A helical surface that mixes hydrophobic and polar side chains poses a double problem for a binder. Its nonpolar patches need to be covered, yet any amide or charged group that loses its water along the way needs a new partner. The target here, a tail assembly chaperone from Burkholderiaceae (possibly a single domain of it), presented such a surface to a nanobody. All structures and binding effects described here were predicted by computation, and none was measured.

The target sequence was: MNSTVTIGGRTLPVPPASLKSIKRWLKAQQEYLDGSAEYLGELSEFIGATLTRERGGTPDLDRDWLDDVLDVTTIPVVLRAINTAGRIESGEGDQAQSTSTGTSSTPT

The starting nanobody was: QVQLQESGGGLVQPGGSLRLSCAASGTTDSLNYMGWYRQAPGKERELVASIDLDGELKYAESVEGRFTISRDNVKNTLYLQMNSLKPEDTAMYYCRDFMLASWGQGTQVTVSS

Co-folded model of the target and the binder:
Amino acid sequence: MNSTVTIGGRTLPVPPASLKSIKRWLKAQQEYLDGSAEYLGELSEFIGATLTRERGGTPDLDRDWLDDVLDVTTIPVVLRAINTAGRIESGEGDQAQSTSTGTSSTPT
Amino acid sequence: QVQLQESGGGLVQPGGSLRLSCAASGTTDSLNYMGWYRQAPGKERELVASIDLDGELKYAESVEGRFTISRDNVKNTLYLQMNSLKPEDTAMYYCRDFMLASWGQGTQVTVSS
Repeated sequence: MNSTVTIGGRTLPVPPASLKSIKRWLKAQQEYLDGSAEYLGELSEFIGATLTRERGGTPDLDRDWLDDVLDVTTIPVVLRAINTAGRIESGEGDQAQSTSTGTSSTPT
Repeated sequence: QVQLQESGGGLVQPGGSLRLSCAASGTTDSLNYMGWYRQAPGKERELVASIDLDGELKYAESVEGRFTISRDNVKNTLYLQMNSLKPEDTAMYYCRDFMLASWGQGTQVTVSS
């Protein structure tokens, strides 16, 4: 069962973020002011590294296009999708009933 | 959806204590990388305390020794125990989920005689 996100007219698979990317993103938020150029660069890198992962992502995704379509409206949607891909939901989480249909809990 | 809701702020005299709570609604047992920020009028938001992936606690120098961050995984709630409060701790306090880069609504802490 796969998390996806639709941005810029495309629907992309969203894999879990790697531990390396998570640690880097957490550190950046403590090091840089929210909204600074450095913060935004690290945010773009976190999203880009995650969406281009070989397993579950789109390794040939155009990063310049991605930066063009990320904005104040799409970033929260993408971050939510990344977080959802990494969650383990107890009891509903879901196990996929089949390999192509995970339940991912229906978010409410 | 996961939402963050802070509570526990209020008016206290210098030297007093408050305990802030941040409840994360929406059931989850995923990793929660969370922290507390504060913003005084006319100033930038600043990090006050955080819990990292390895469970290490970090504090701003101005609050170290006086504030304690903790988490109750059963209640899915983040806490900030604030002791020995000073007027300069007066601010709106926000809970932040670092993975989502999201904020709660804030709870006001006012330390005044």

Residues are numbered sequentially along each chain, without an antibody numbering scheme. In the starting model, the nanobody's CDR3 loop (R96, F98, M99 and L100) lay across the target's helices, while Y33 in CDR1 and L53 in CDR2 met the helical stretch from target L19 to L26. Every change was made in the nanobody, and each variant was compared with the parent, meaning the best design up to that point.

The first variant was R96->K + F98->L. R96 had formed hydrogen bonds to target Q29 and Y39 and a salt bridge to D34. F98 had rested against target L26 and Q29, with its backbone hydrogen-bonded to W25 and Q29. The pair was predicted to be tolerated, but without a gain, so the parent stayed. In a shifted pose, lysine kept the links to Q29 and D34 but lost Y39, and leucine reproduced the contacts of phenylalanine. Elsewhere, binder W103 settled against target D34, and binder T27 lost its backbone bond to target R87. Retaining a positive charge at 96 and a hydrophobic group at 98 probably preserved the essential chemistry.

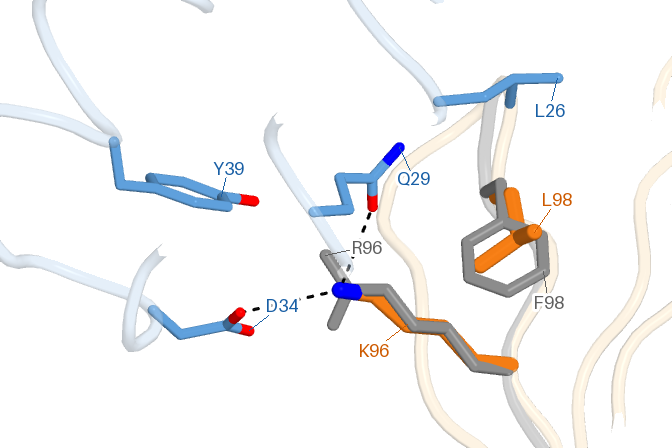
R96->K + F98->L near target L26, Q29, D34 and Y39, with old side chains in gray, new ones in orange and target residues in blue. In every panel, a dashed line is a polar contact in that particular model; only those that persist from model to model count as bonds in the text.

Y33->F + R96->T removed the hydroxyl from a ring that lay on target I22 and L26, and shortened the arginine that reached Q29, D34 and Y39. This combination was predicted to be severely damaging. No reliable binding arrangement emerged, so there were no new contacts to inspect. Threonine may have been too short for the polar partners, although the two changes could not be separated.

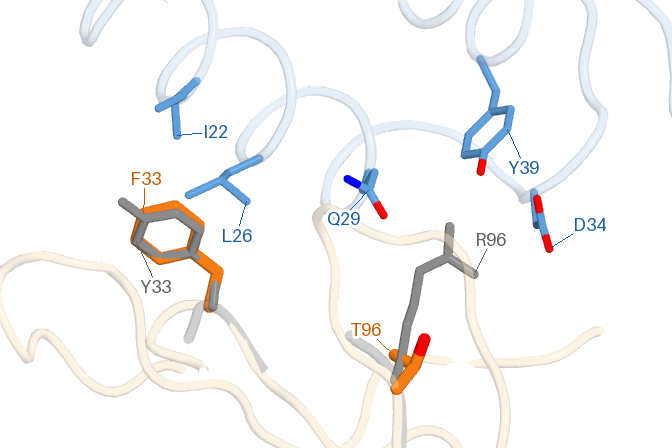
Y33->F + R96->T beside target I22, L26, Q29, D34 and Y39.

The same Y33->F change appeared in Y33->F + L53->A, which also trimmed a leucine touching target L19 and K23. Severe damage was again predicted, and the nanobody could not be placed with confidence. The shared change cast suspicion on the missing hydroxyl, but the contacts of Y33 included no hydrogen bond to the target that would explain its importance.

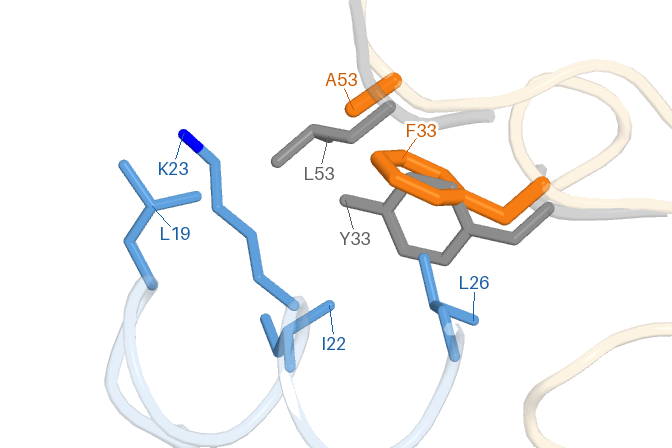
Y33->F + L53->A with target L19, I22, K23 and L26.

In Y33->G + F98->M, the side chain covering target I22 and L26 was deleted, and the ring against L26 and Q29 became a flexible thioether. The variant was predicted to be damaging, with an uncertain pose. Losing both rings may have left L26 poorly covered.

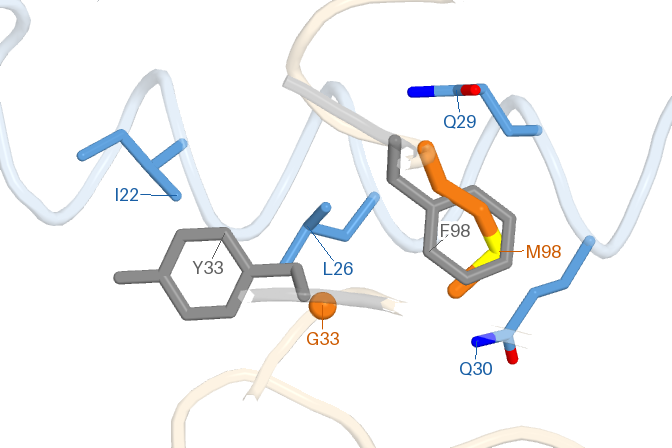
Y33->G + F98->M around target I22, L26, Q29 and Q30.

F98->T altered only the CDR3 residue lying against target L26 and Q29. Even alone, it was predicted to be strongly damaging, and no dependable complex was found. Threonine is small, polar and branched at the beta carbon, so it probably offered L26 too little surface and may have disturbed the backbone that bonded to W25 and Q29.

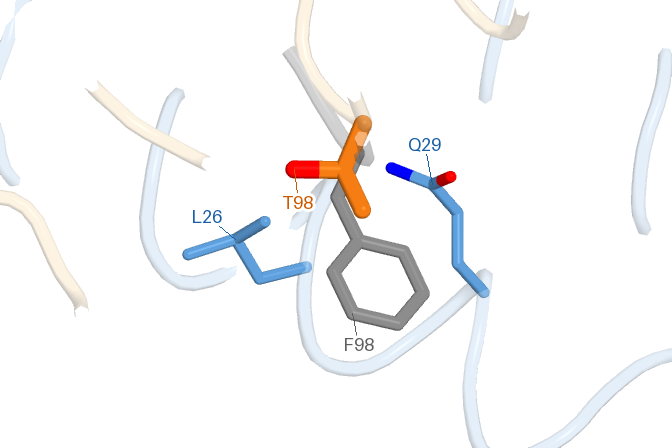
F98->T next to target L26 and Q29.

K58->Q + F98->I combined a different replacement for that ring with a change to a CDR2 lysine that only grazed target Q30. The prediction was of severe damage, with the pose unresolved. Isoleucine is about as hydrophobic as the leucine tolerated earlier, but shares threonine's beta branch. Shape may therefore have mattered at 98, although a contribution from K58->Q could not be excluded.

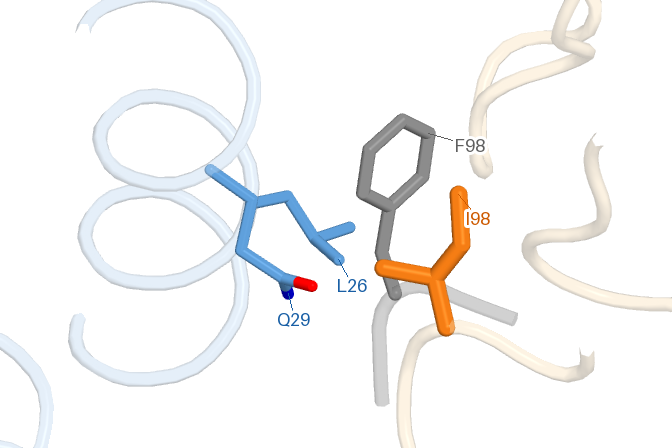
F98->I facing target L26 and Q29.

D29->I + L53->S changed a CDR1 aspartate with no lasting target contact and the leucine against target L19 and K23. Together they were predicted to be damaging, and the model settled on no clear arrangement. A polar hydroxyl may have suited the surface under position 53 poorly, or isoleucine may have altered the CDR1 loop.

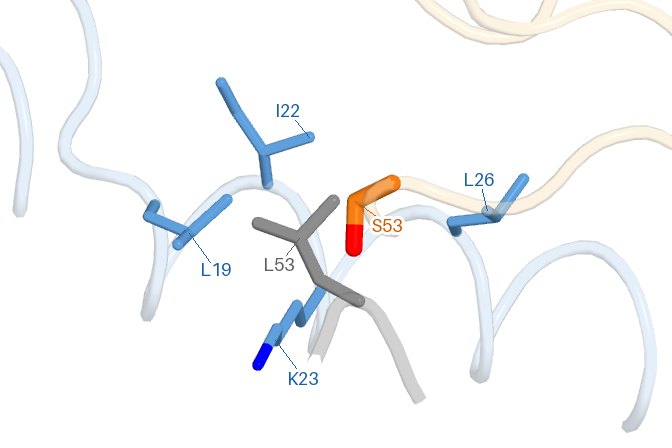
L53->S near target L19, I22, K23 and L26.

R96->F put a hydrocarbon ring in place of the guanidinium group that engaged target Q29, D34 and Y39. This single change was predicted to be highly damaging and left no trustworthy pose. Phenylalanine has no side-chain donor or acceptor, so it probably crowded a polar cluster without satisfying any of its members.

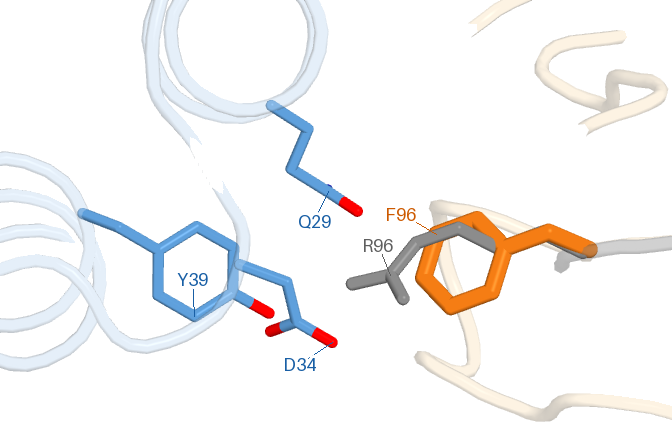
R96->F among target Q29, D34 and Y39.

Y33->D + S50->D introduced carboxylates in place of the ring on target I22 and L26 and a CDR2 serine hydrogen-bonded to target Q30. The pair was predicted to be severely damaging, and the binding mode became indeterminate. Stripping water from a charge beside isoleucine and leucine is costly, which made D33 a plausible cause, though not an isolated one.

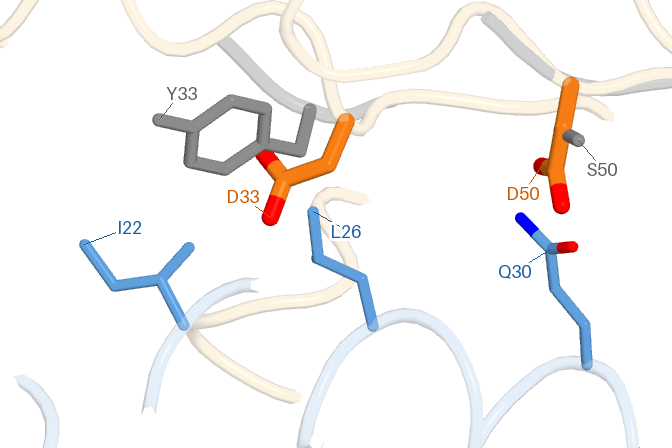
Y33->D + S50->D opposite target I22, L26 and Q30.

Both changes in T27->E + Y33->T fell in CDR1, where the backbone of T27 bonded to target R87 and Y33 covered I22 and L26. A damaging effect was predicted, with no convincing placement of the nanobody. Glutamate could in principle have kept a backbone bond, whereas threonine could hardly fill the space of a ring, so position 33 was the likelier source.

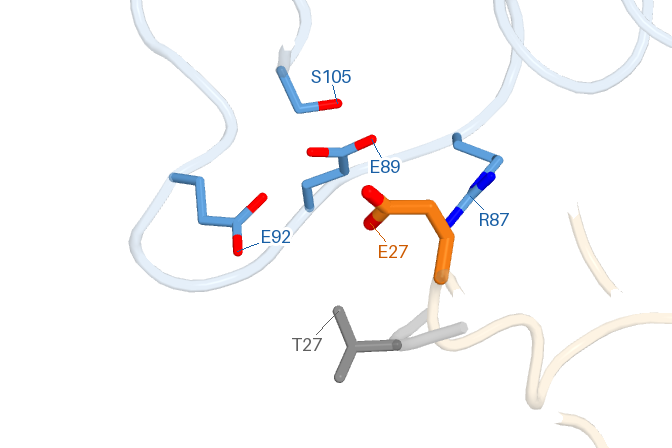
T27->E with target R87, E89, E92 and S105.

Y33->F + M99->F placed phenylalanines at two positions that both touched target I22. This variant was predicted to be very damaging, and its pose could not be established. A rigid ring may have fitted less well than methionine, but Y33->F had now accompanied a large loss with three different partners and remained the common suspect.

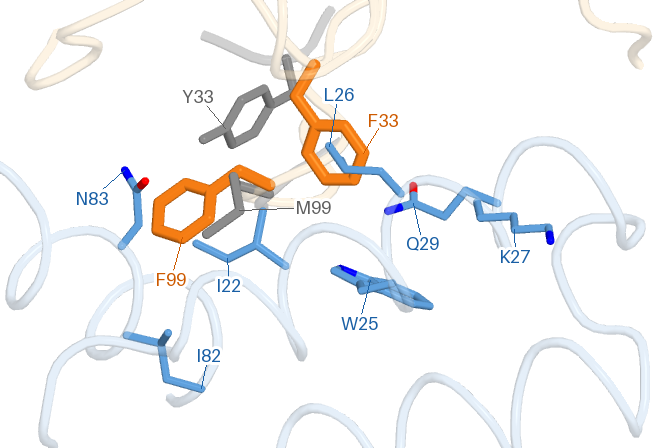
Y33->F + M99->F beside target I22, W25, L26, Q29, I82 and N83.

T28->D + F98->Y changed a CDR1 threonine that brushed target R87 and added a hydroxyl to the ring on L26 and Q29. The combination was predicted to be advantageous, and it became the parent. The pose shifted, with Y98 keeping the backbone bonds to target W25 and Q29, still lying on L26 and Q29, and now reaching Q30. Binder D28 made no steady contact. The extended reach of tyrosine was the more visible explanation, but neither change was tested alone.

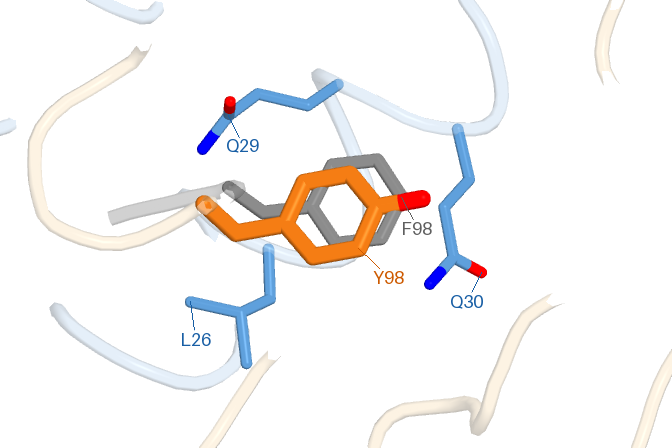
F98->Y against target L26, Q29 and Q30.

In this parent, binder L53 lay against target K23 and L26, and L53->Q replaced it with an amide. The change was predicted to be severely damaging, with no well-defined complex. Leucine and the hydrocarbon stem of lysine offer a largely nonpolar surface, where glutamine may have lost water without gaining a partner. That reading also fitted the earlier serine variant.

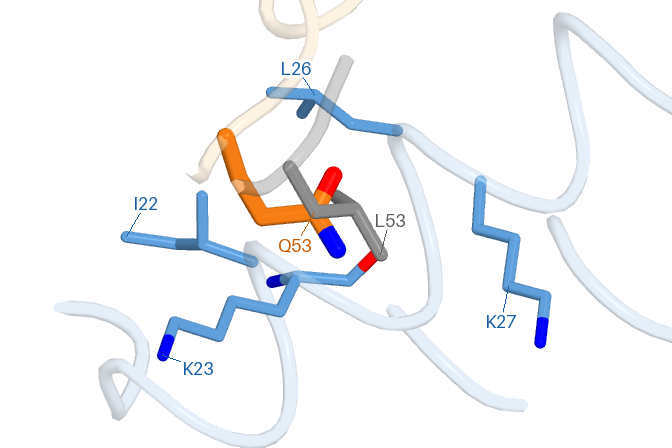
L53->Q near target I22, K23, L26 and K27.

T27->Y + Y59->N altered a CDR1 and a CDR2 residue, neither of which touched the target consistently in this parent. Severe damage was predicted, and the pose was no longer reliable. The contacts did not explain this result, although an effect on the nanobody's own loop structure was possible.

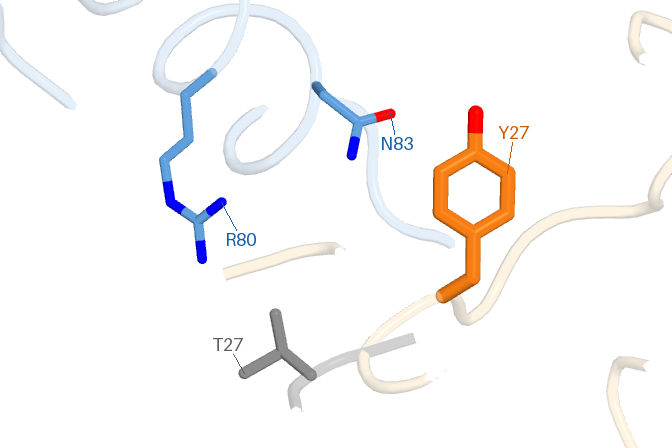
T27->Y in the vicinity of target R80 and N83.

L53->A + R96->H shortened both the leucine against target K23 and L26 and the arginine bound to Q29, D34 and Y39. This pair was predicted to be advantageous and was carried forward into the parent. In another shift of pose, A53 touched only K23, and H96 kept only the hydrogen bond to Q29. However, binder Y98 gained a hydrogen bond to target Q30, and binder M99 gained contacts with target F46 and N83. The smaller side chains may have let CDR3 seat more closely, although the credit could not be divided between them. Evidently the salt bridge to D34 was dispensable in this setting, and alanine at 53, seen earlier with Y33->F, was not harmful in every context.

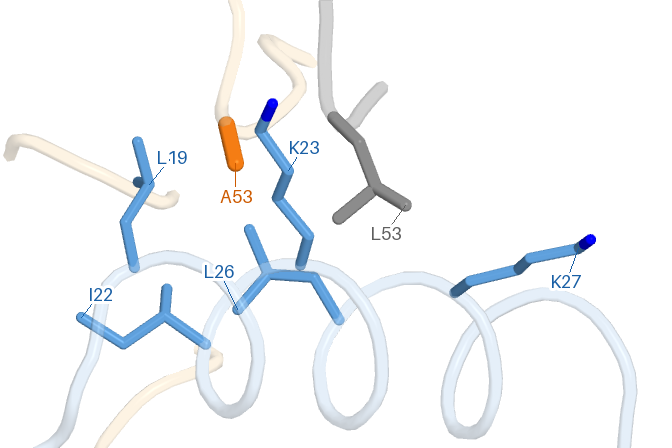
L53->A with target L19, I22, K23, L26 and K27.

N32->E added a negative charge at a CDR1 position that had no persistent contact with the target. It was predicted to be advantageous, and this variant became the parent. The glutamate made only a glancing contact with Q95, in a target loop, which was too little to explain the gain. A longer-range attraction to the target's basic residues was conceivable but unproven.

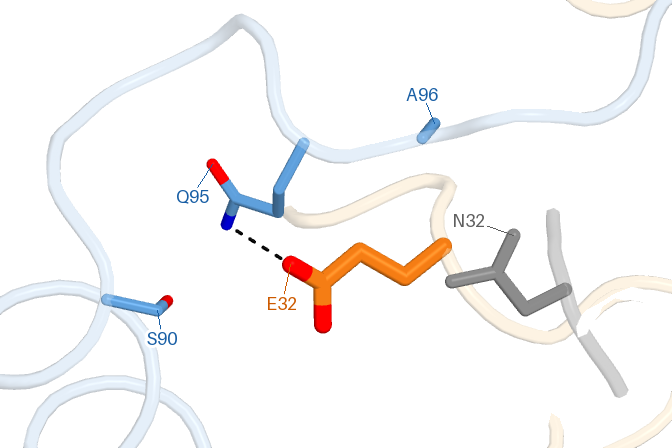
N32->E near target S90, Q95 and A96.

S30->R + S50->R enlarged two binder serines, the first resting against target R87 and the second just reaching target Q30. The variant was predicted to be severely damaging, and the parent was kept. Yet the model showed new contacts: binder R30 formed a salt bridge with target E92, R50 lay against target Q30 and hydrogen-bonded to it, and binder V2 met target R80. These did not account for the loss. Positive charge close to R87, or crowding around Q30, may have outweighed them.

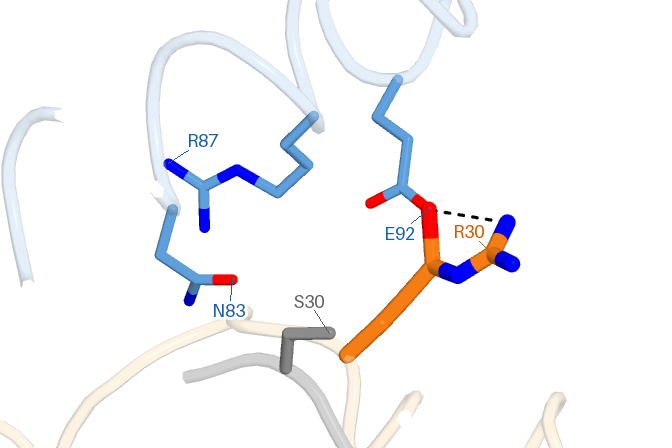
S30->R beside target N83, R87 and E92.

D28->I + Y98->W replaced an aspartate whose backbone now bonded to target R87, along with the tyrosine that engaged W25, L26, Q29 and Q30. The two were predicted to be strongly damaging, and no credible pose remained. The wider indole may have fitted poorly and given up the hydrogen bond to Q30, while isoleucine removed a negative charge near R87. Either could have been responsible.

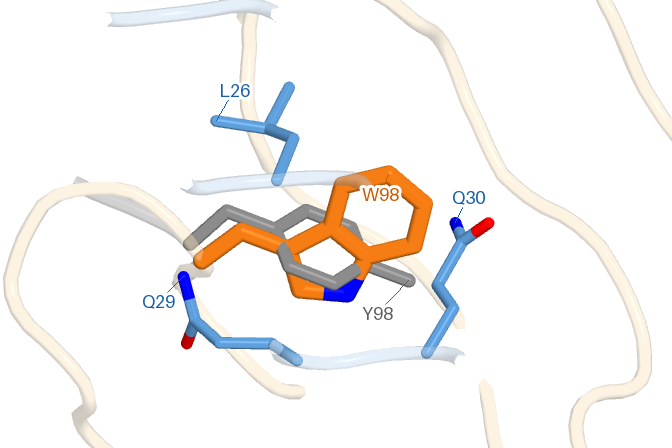
Y98->W facing target L26, Q29 and Q30.

Y59->L + H96->T changed the CDR2 tyrosine that lacked a steady target contact and the histidine bonded to target Q29. Here the prediction was severe damage, without a dependable binding mode. Threonine was perhaps too short to reach Q29, consistent with its earlier appearance at 96. However, both variants that altered Y59 also fared badly, so the cause remained ambiguous.

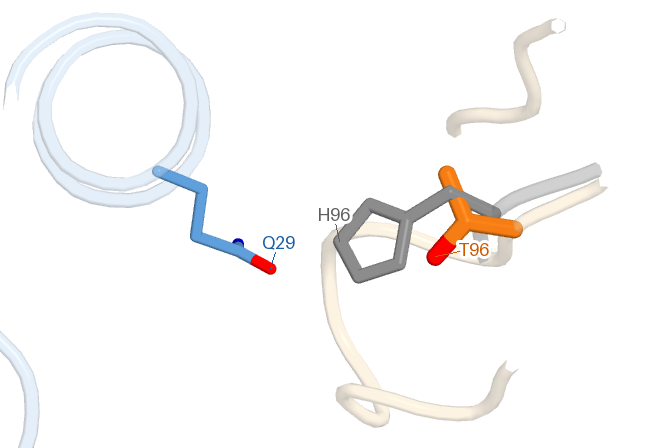
H96->T next to target Q29.

The best design overall therefore carried T28->D + N32->E + L53->A + R96->H + F98->Y. It was predicted to be far better than the starting nanobody, and its interface was modelled with confidence.

Its sequence was: QVQLQESGGGLVQPGGSLRLSCAASGTDDSLEYMGWYRQAPGKERELVASIDADGELKYAESVEGRFTISRDNVKNTLYLQMNSLKPEDTAMYYCHDYMLASWGQGTQVTVSS

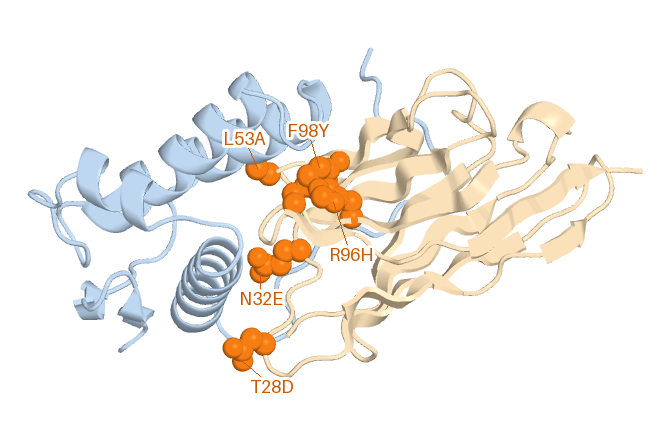
The whole final complex, with the target in pale blue, the nanobody in pale orange and the side chains that differ from the start as orange spheres.

Taken together, the predictions favored an interface centred on CDR3 and the target helix from I22 to Q30. Tyrosine at binder position 98 covered target L26 and hydrogen-bonded to Q30, while its backbone held W25 and Q29. Leucine was tolerated there in place of phenylalanine, but variants with beta-branched residues, methionine or tryptophan were disfavored. Position 96 called for a polar side chain able to reach target Q29, such as histidine, arginine or lysine, and not phenylalanine or threonine. Binder Y33, over target I22 and L26, was best left alone, since every variant that changed it lost ground, although it was never changed singly. Position 53 favored a nonpolar residue against target K23, with alanine serving alongside H96.

In the final model, binder M99 lay against target I22, F46 and N83, and binder L100 against L79, R80 and N83. Polar links lined the rim, from binder T27 to target R80, the D28 backbone to R87, D54 to K23 and W103 to D34. The predictions favored glutamate at 32 and were compatible with aspartate at 28. They argued against paired arginines at 30 and 50, against polar side chains over the I22 and L26 patch in place of Y33 or L53, and against assuming that a residue such as binder Y59 could be changed freely because it made no steady contact.